# A nanobody against glutaredoxin 3

The binder covers a patch of glutaredoxin 3 centered on the Cys-Pro-Trp-Cys motif at the start of a helix. Proline and tryptophan rings offer nonpolar surface, lysines add positive charge along one side, and neighboring loops expose backbone for hydrogen bonding.

Target sequence: MTKVMMYTLSTCPWCKKTKQWFNDRNIPFDFVDYDKAEKDEQKVIQDRVRKENLTLSFPIVYIDDKVIQGYSPDKYDEMMSKK

Starting nanobody: EVQLVESGGGLVQAGDSLRLSCTASGRTSSIGLMAWFRQAPGKEREFVSVILWSDGIADYADSVRGRFSISADSAKNTVYLQMNSLKPEDTAVYYCAVRLGSSYSWSGYGDDFKHWGQGTQVTVSS

The predicted pose of the binder on its target:
């Protein structure tokens, strides 16, 4: 089963569009709203983003072991349909 | 070369409504996000609301959710902020801001916005 997880903001329209894209396709996902997370969890997210050479800009979408930053339906389709 | 003009501020009583307008002019063909921020005396500027220019999807700070509504009229290059059930803590200078381009992500901070209006004062008395 493909595992989808994302870091989002509770105030981000791109994050809303991304969640809707997965919901429309009945693809389950977990998420963490960065702006609502506790300080120590925020630091963990910051460290992960830095290690991955990304910016702290949302959404950040993980599909299994692949990461896609930003609302990008074409990339989501690619990751969901083949390896 | 984008200019932003806010209007609609004023003095009102708690519980009243106000509608702010922000009109963009100049090189507006690539507007991606429009947003409202506010700054109260002695406080840092804070996010209020944001709207995607392309399809009108919007979001709000928790402190205004359910009371404020953002909308856009792309034909007039104008965004509106309808502020209902105003409280004294809503007293601030309200700034309109625009981000050009379509990066498809956002940090949630005003630093992403390069074009700002001069601000319009909203004062809510108790």
């Amino acid at each position: 089963m493909t595992k989808v997880m994302m870091y989002t903001l509770s105030t981000c329209p791109w994050c809303k569009k991304t969640k809707q894209w997965f919901n429309d396709r009945n693809i389950p996902f977990d998420f963490v709203d960065y702006d609502k997370a506790e300080k120590d969890e925020q630091k963990v997210i910051q460290d992960r983003v830095r290690k991955e050479n990304l910016t702290l800009s949302f959404p950040i979408v993980y599909i299994d072991d692949k990461v896609i930053q930003g609302y990008s339906p074409d990339k989501y389709d690619e990751m969901m349909s083949k390896k | 070369e984008v200019q932003l003009v806010e209007s609609g501020g004023g003095l009102v009583q708690a519980g009243d409504s106000l509608r702010l307008s922000c009109t963009a002019s100049g090189r507006t063909s690539s507007i991606g996000l429009m947003a409202w921020f506010r700054q109260a005396p002695g406080k840092e500027r804070e996010f209020v609301s944001v709207i995607l220019w392309s399809d009108g999807i919007a979001d709000y700070a928790d402190s205004v959710r359910g009371r404020f509504s953002i909308s856009a009229d792309s034909a007039k290059n104008t965004v509106y902020l309808q502020m209902n059930s105003l409280k004294p803590e809503d007293t601030a200078v309200y700034y309109c801001a625009v981000r050009l381009g379509s990066s498809y992500s956002w940090s949630g901070y005003g630093d992403d916005f390069k074009h700002w209006g001069q601000g319009t004062q909203v004062t809510v008395s108790s």

Numbering runs sequentially along each chain, not by an antibody scheme. All structures and effects on binding here are computed, with outcomes reflecting how a model judges the predicted interface, and nothing is measured.

At the start, the nanobody's CDR2 loop lies over target Pro13, Trp14, Lys16 and Lys17, while CDR3 forms backbone hydrogen bonds with target Phe58 and Tyr71. Each candidate carries changes to the binder and is compared with the reference, the best design up to that point.

## The CDR loops around Pro13 and Trp14

The first candidate is L33R+S105L. Leu33 in CDR1 grazes target Trp14, while Ser105 in CDR3 hydrogen-bonds to target Ser57 and rests against it and Phe58. The pair ranks worse, and the model cannot place the binder reliably. Leucine has no hydroxyl for that hydrogen bond, and arginine adds charge beside an aromatic ring, so either could be responsible.

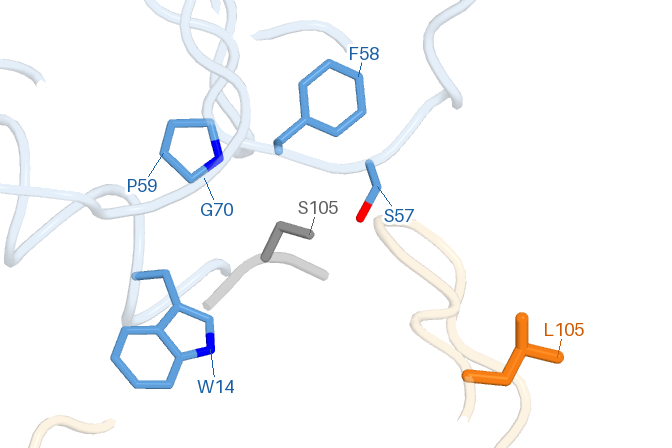
S105L, with the variant laid onto the earlier pose, shows the old side chain in gray, the new in orange, and target residues including Ser57 and Phe58 in blue. In every panel, a dashed line is a polar contact in that particular model; the text goes by what most predictions agree on, which may be fewer bonds.

D55Q+I57P alters CDR2, where Asp55 forms a salt bridge with target Lys17 and Ile57 lies against Pro13 and Lys17. The result is a predicted loss, with an uncertain pose. Glutamine gives up the negative charge and proline restricts the backbone, both plausible costs.

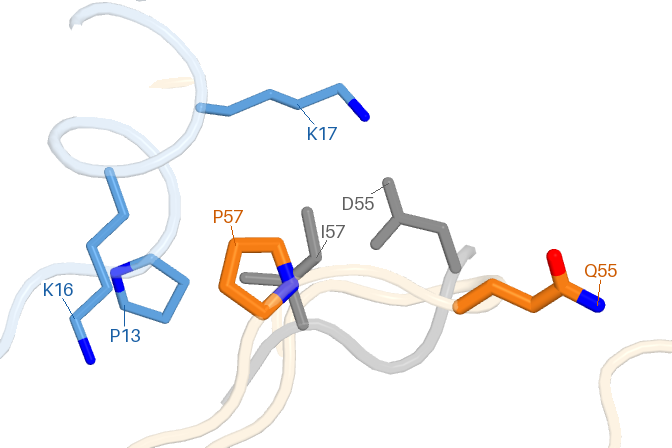
I57P and D55Q appear beside target Pro13, Lys16 and Lys17.

In L52M+W106Y, Leu52 starts out touching target Pro13, Trp14 and Lys17. Trp106 covers target Cys12 and Pro13, and its backbone hydrogen-bonds to Ser57 and Phe58. This candidate ranks worse and has no dependable placement. A more flexible chain at 52 or a hydroxyl at 106 may suit this largely nonpolar center poorly.

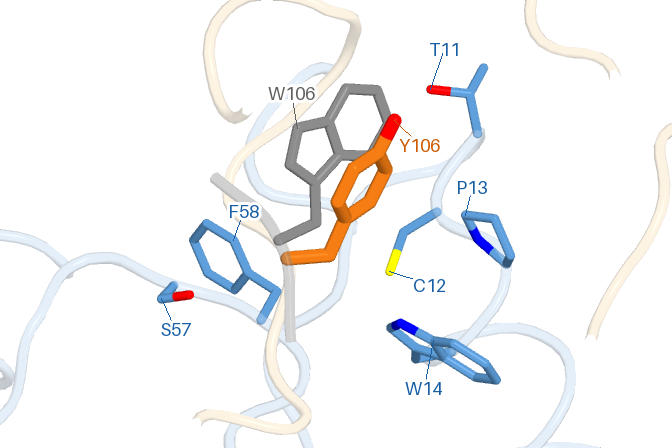
W106Y is shown with target Cys12, Pro13, Ser57 and Phe58.

L33P+S107G replaces two lightly engaged residues: Leu33 skims target Trp14, and Ser107 skims Leu9, Leu56 and Ser57. It is predicted to diminish binding, and the pose is unresolved. Such faint contacts explain little, though proline and glycine could each disturb loop shape.

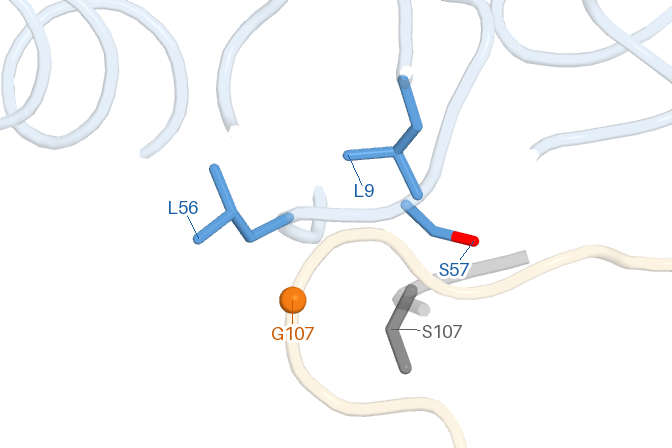
S107G, with the variant laid onto the earlier pose, sits near target Leu9, Leu56 and Ser57.

L52R+S105L exchanges the leucine over target Pro13 and Trp14 along with the serine bonded to target Ser57. The candidate ranks worse, with no trustworthy pose. Arginine near target Lys17 may be repelled, but S105L also featured in an earlier loss and remains a suspect.

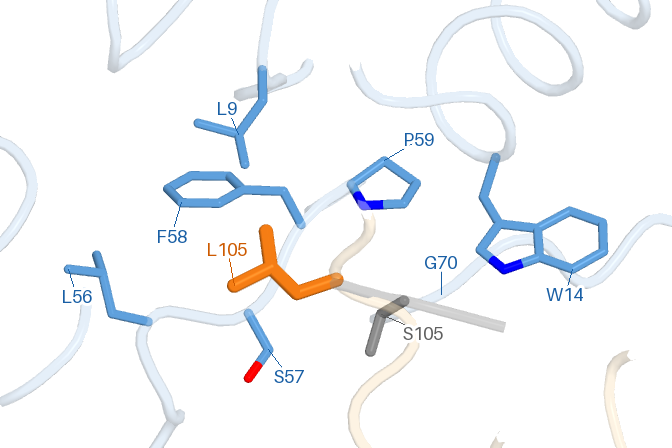
S105L is drawn among target Leu56, Ser57, Phe58 and Pro59.

L52M+Y104G pairs the methionine change over target Pro13 with removal of the Tyr104 ring. That tyrosine leans on target Trp14 and Tyr71 and shares a backbone hydrogen bond with Tyr71. The ranking is about level, so the starting design stays the reference. With the placement uncertain, this is weak evidence that either change is harmless.

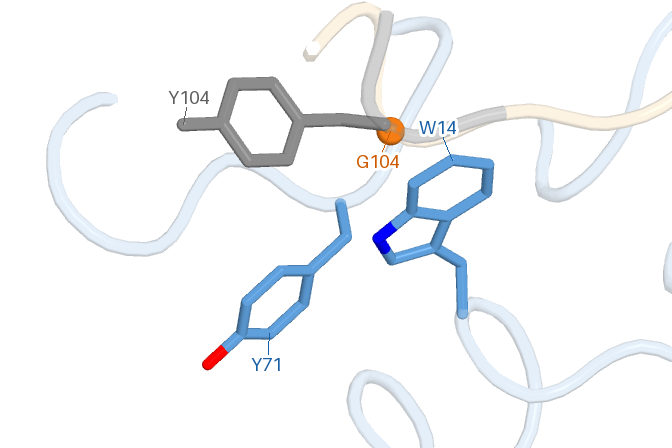
Y104G is shown next to target Trp14 and Tyr71.

## CDR1 and the flanks of the site

G32N adds a side chain in CDR1, where Gly32 has no consistent contact with the target. It ranks better and becomes the reference. Asn32 only brushes target Trp14, which hardly accounts for the gain, although replacing glycine may also steady the loop.

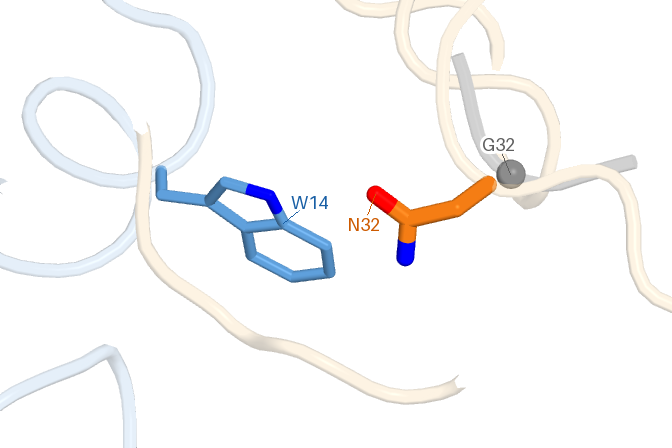
G32N appears beside target Trp14.

I57H+S107D changes Ile57, now against target Pro13, Lys16 and Lys17, and Ser107, at the fringe of target Leu9, Leu56 and Ser57. A large predicted loss follows, and no convincing pose emerges. Histidine may fit the isoleucine's space badly, or aspartate may be costly to shield from water beside the leucines.

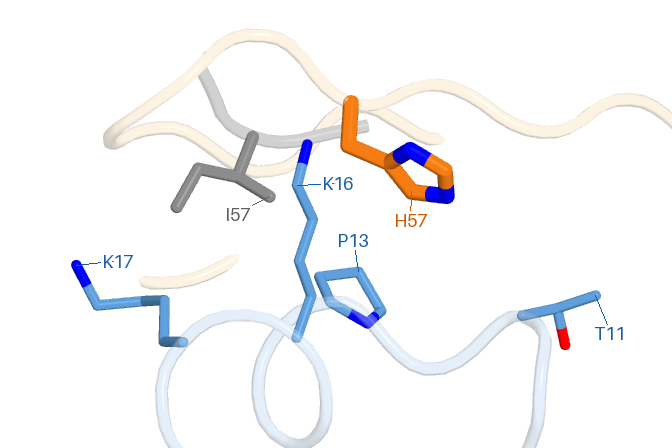
I57H is shown with target Thr11, Pro13, Lys16 and Lys17.

Y104G on its own strips away the ring that meets target Trp14 and Tyr71. It ranks far worse, leaving the binder's position in doubt. Glycine can still make backbone hydrogen bonds, so lost side-chain contact or a looser CDR3 is the likelier cause. The contacts do not explain why it fared differently with L52M in the earlier background.

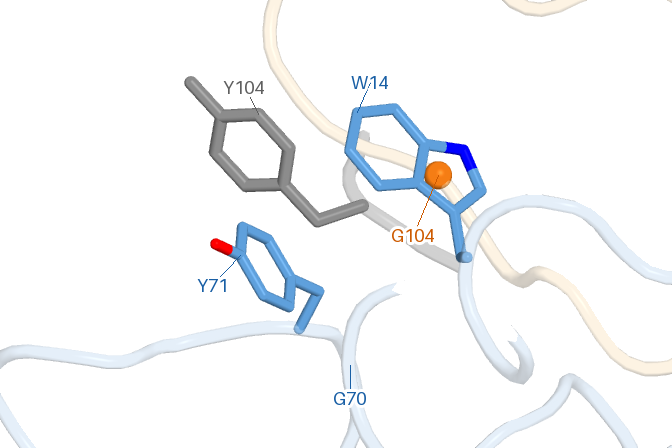
Y104G, with the variant laid onto the earlier pose, lies by target Trp14, Gly70 and Tyr71.

A58L enlarges the binder's Ala58, whose backbone hydrogen-bonds to target Lys16. Predicted binding is essentially unchanged, and the change is not kept. Leu58 preserves the bond, while binder Leu52 loses touch with Lys17 and binder Asp59 no longer nestles against Lys16. The side chain at 58 probably points away from the target.

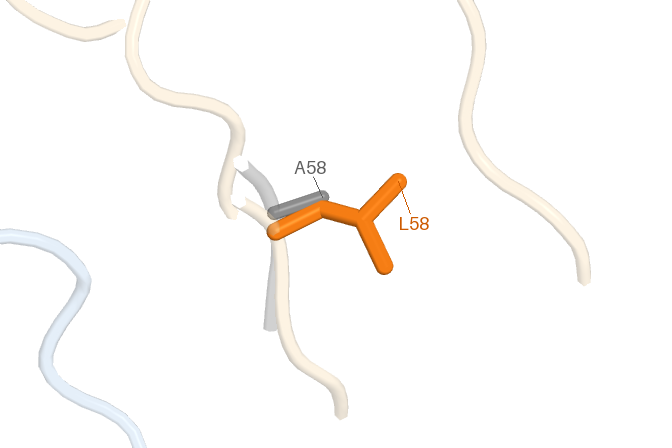
A58L is shown with no target residue close enough to draw.

L52D+S107W puts a charge in place of the leucine on target Pro13, Trp14 and Lys17, and a large ring in place of the serine near target Leu9, Leu56 and Ser57. It is predicted to diminish binding sharply, and the model settles on no pose. Aspartate is a poor chemical match for the Pro13 and Trp14 rings, and tryptophan may crowd the edge.

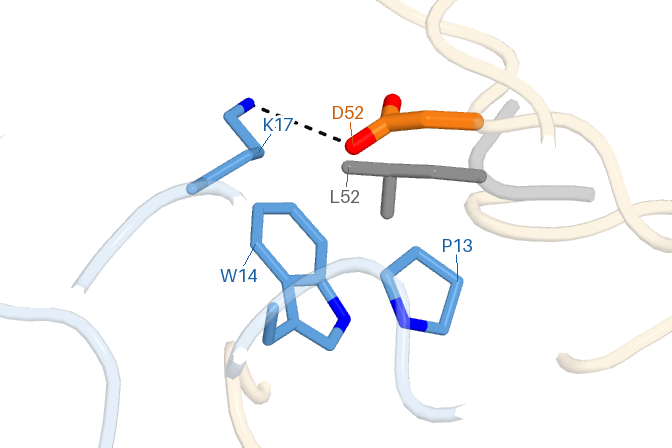
L52D is drawn against target Pro13, Trp14 and Lys17.

## CDR3 along the target's loops

Y104N substitutes a small amide for the tyrosine that touches target Trp14 and Tyr71 and bonds to the Tyr71 backbone. This is a predicted gain and is carried forward. Asn104 keeps those contacts and adds a side-chain hydrogen bond to the Tyr71 backbone, which may outweigh the disappearance of binder Asp59's salt bridge with target Lys16. An aromatic ring is evidently not required here.

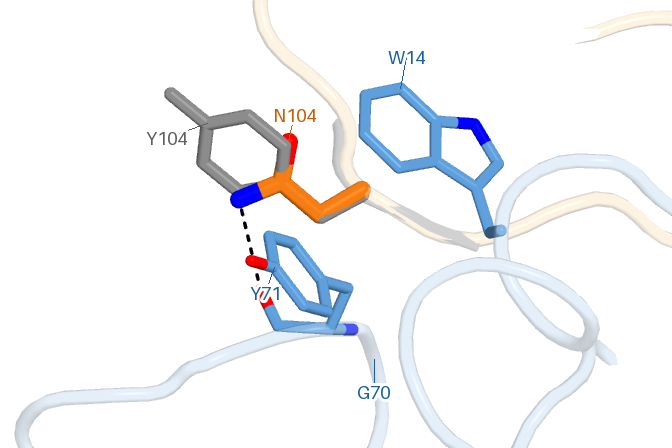
Y104N appears with target Trp14, Gly70 and Tyr71.

D59Y+S107W enlarges Asp59, currently resting on target Thr11, and Ser107, still in faint contact with target Leu9, Leu56 and Ser57. The candidate ranks far worse and cannot be placed with confidence. Either ring could be too bulky, and tyrosine also removes a negative charge near target Lys16.

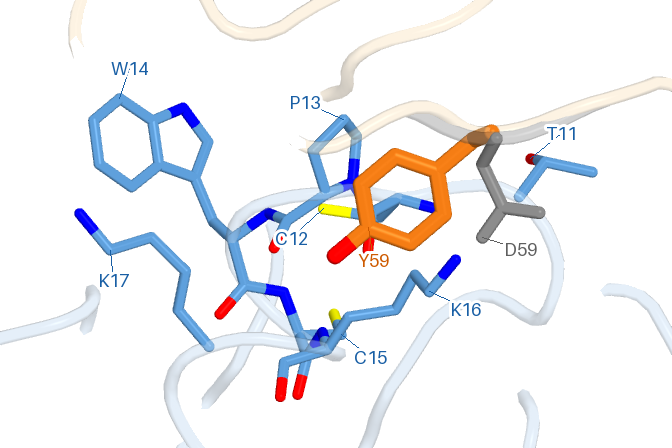
D59Y, with the variant laid onto the earlier pose, is shown near target Thr11, Cys12, Pro13 and Lys16.

I57V+W106F trims two hydrophobic residues, Ile57 on target Pro13, Lys16 and Lys17, and Trp106 on Cys12 and Pro13. It is predicted to boost binding, and both changes enter the reference. Val57 retains only Pro13, while Phe106 retains Cys12 and the backbone bonds to target Ser57 and Phe58. Binder Asp59 regains its Lys16 salt bridge and hydrogen-bonds to the Cys12 backbone. Smaller side chains may let the binder settle more snugly, though neither change can be credited alone.

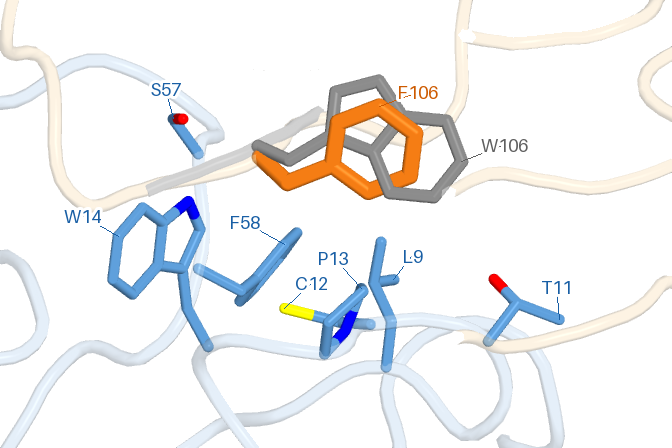
W106F is shown among target Cys12, Pro13, Ser57 and Phe58.

N104L+S107T replaces Asn104, which contacts target Trp14, Gly70 and Tyr71, and the lightly engaged Ser107. The pair ranks worse. Thr107 makes firmer contact with target Ser57, and Leu104 keeps Trp14, Tyr71 and the backbone pairing. However, leucine loses Gly70 and the side-chain hydrogen bond to Tyr71, a likely contributor to the loss.

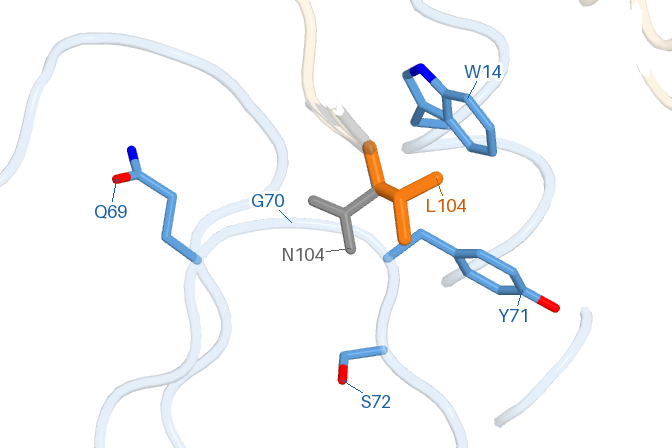
N104L is drawn with target Trp14, Gly70 and Tyr71.

## CDR2 and its neighbors at the helix

L52I+Y109S reshapes the leucine on target Pro13, Trp14 and Lys17 and shrinks Tyr109, a CDR3 residue with no lasting target contact. The outcome is a large predicted gain, making this the reference. Ile52 stays on Pro13 and Trp14, binder Val57 picks up Lys17, and Ser109 remains out of contact. Binder Asp59 loses its Lys16 salt bridge again. These shifts do not explain so large a gain, which could reflect isoleucine's fit, an indirect effect on CDR3, or both.

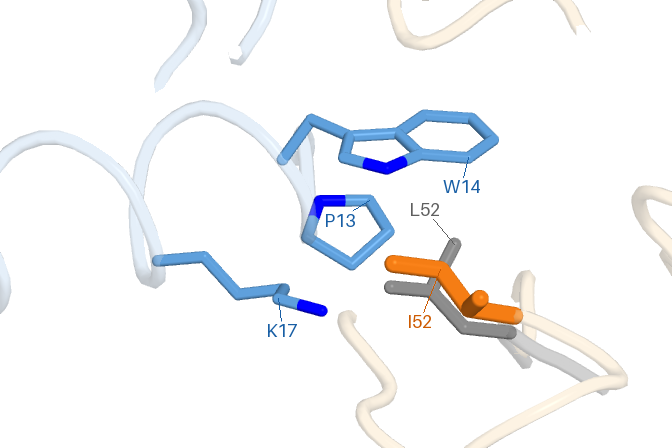
L52I appears beside target Pro13, Trp14 and Lys17.

L33V+V57I shortens Leu33, now resting on target Trp14, and lengthens Val57, which meets Pro13 and Lys17. It brings a predicted loss. Both new residues touch the same partners as before, so the contacts offer no explanation, and finer differences in fit may be involved.

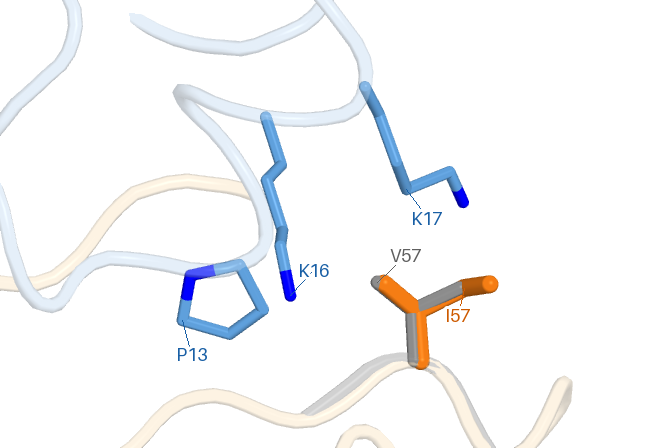
V57I is shown with target Pro13, Lys16 and Lys17.

D59K+S105Q changes two hydrogen-bonding residues. Asp59 bonds to the target's Cys12 backbone and touches Thr11 and Lys16, while Ser105 bonds to target Ser57. The candidate ranks far worse. The binder adopts a different pose, with Lys59 just reaching target Asn23 and Gln105 grazing Phe29 and Asp30. Charge reversal near Lys16, a longer side chain at 105, or both probably disfavor the original site.

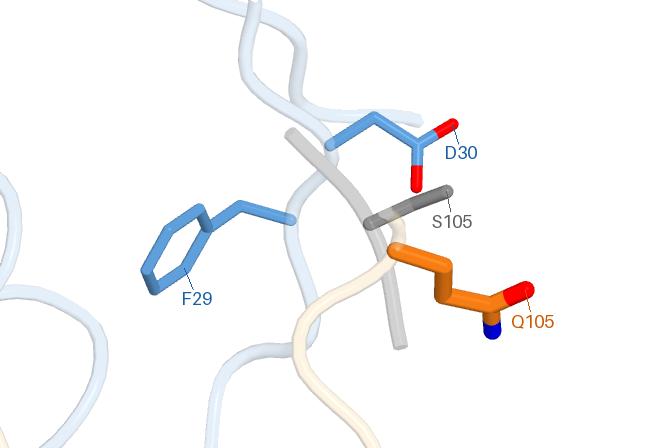
S105Q, with the old binder laid onto the new pose, is shown near target Phe29 and Asp30.

A58P places a proline at the alanine whose backbone bonds to target Lys16. It ranks about the same and leaves the reference as it is. The bond survives, and binder Asp59 gains contact with target Cys12 and Pro13. Since proline lacks a backbone NH, the bond presumably uses the carbonyl that alanine, leucine and proline all share.

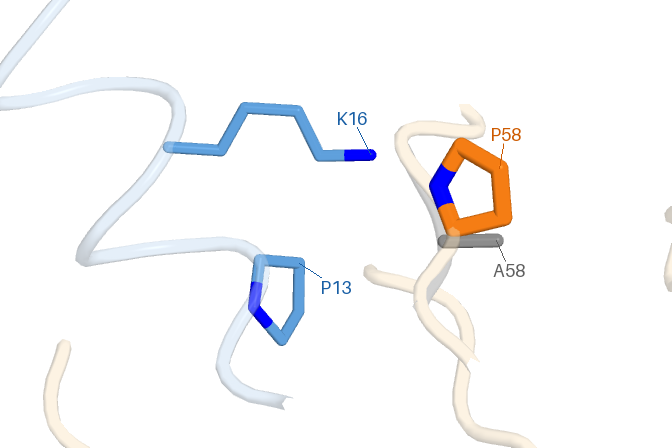
A58P appears near target Pro13 and Lys16.

## The whole interface

The best design carries G32N+L52I+I57V+Y104N+W106F+Y109S. It ranks far better than the start, and its interface is predicted with confidence.

Final nanobody: EVQLVESGGGLVQAGDSLRLSCTASGRTSSINLMAWFRQAPGKEREFVSVIIWSDGVADYADSVRGRFSISADSAKNTVYLQMNSLKPEDTAVYYCAVRLGSSNSFSGSGDDFKHWGQGTQVTVSS

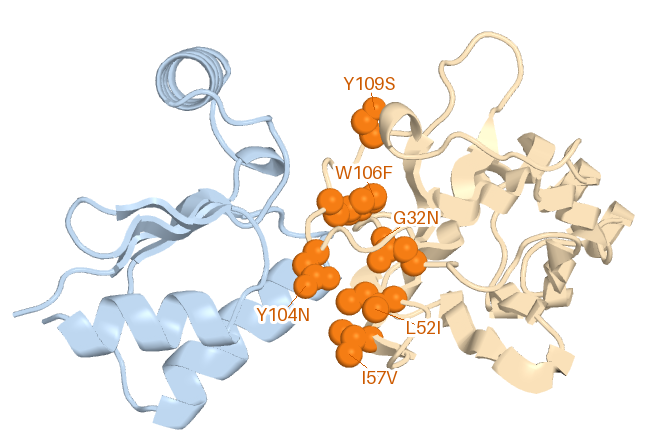
The final complex shows the target in pale blue, the binder in pale orange, and side chains that differ from the start as orange spheres.

The predictions favor compact hydrophobic side chains over the target's Cys12, Pro13 and Trp14. Binder Val50, Ile52 and Val57 cover Pro13, Leu33 and Ile52 meet Trp14, and Phe106 lies on Cys12. Beside these, they favor small polar residues that reach specific partners: Asn104 for the target's Tyr71 backbone, Ser105 for target Ser57, and Asp59 for the Cys12 backbone. Asn32 also helps, for less clear reasons.

Around the rim, binder Asp55 and Asp62 pair with target Lys17 and Lys36, while framework Phe47 meets Thr11 and Arg65 bonds to the Ser10 backbone. Position 58 contributes through its backbone and tolerates varied side chains.

The predictions disfavor glycine at 104 in the Asn32 background. They also argue against charge at 52, lysine or tyrosine at 59, larger residues at 105, and replacing Ser107, although these warnings come from paired changes and are less certain.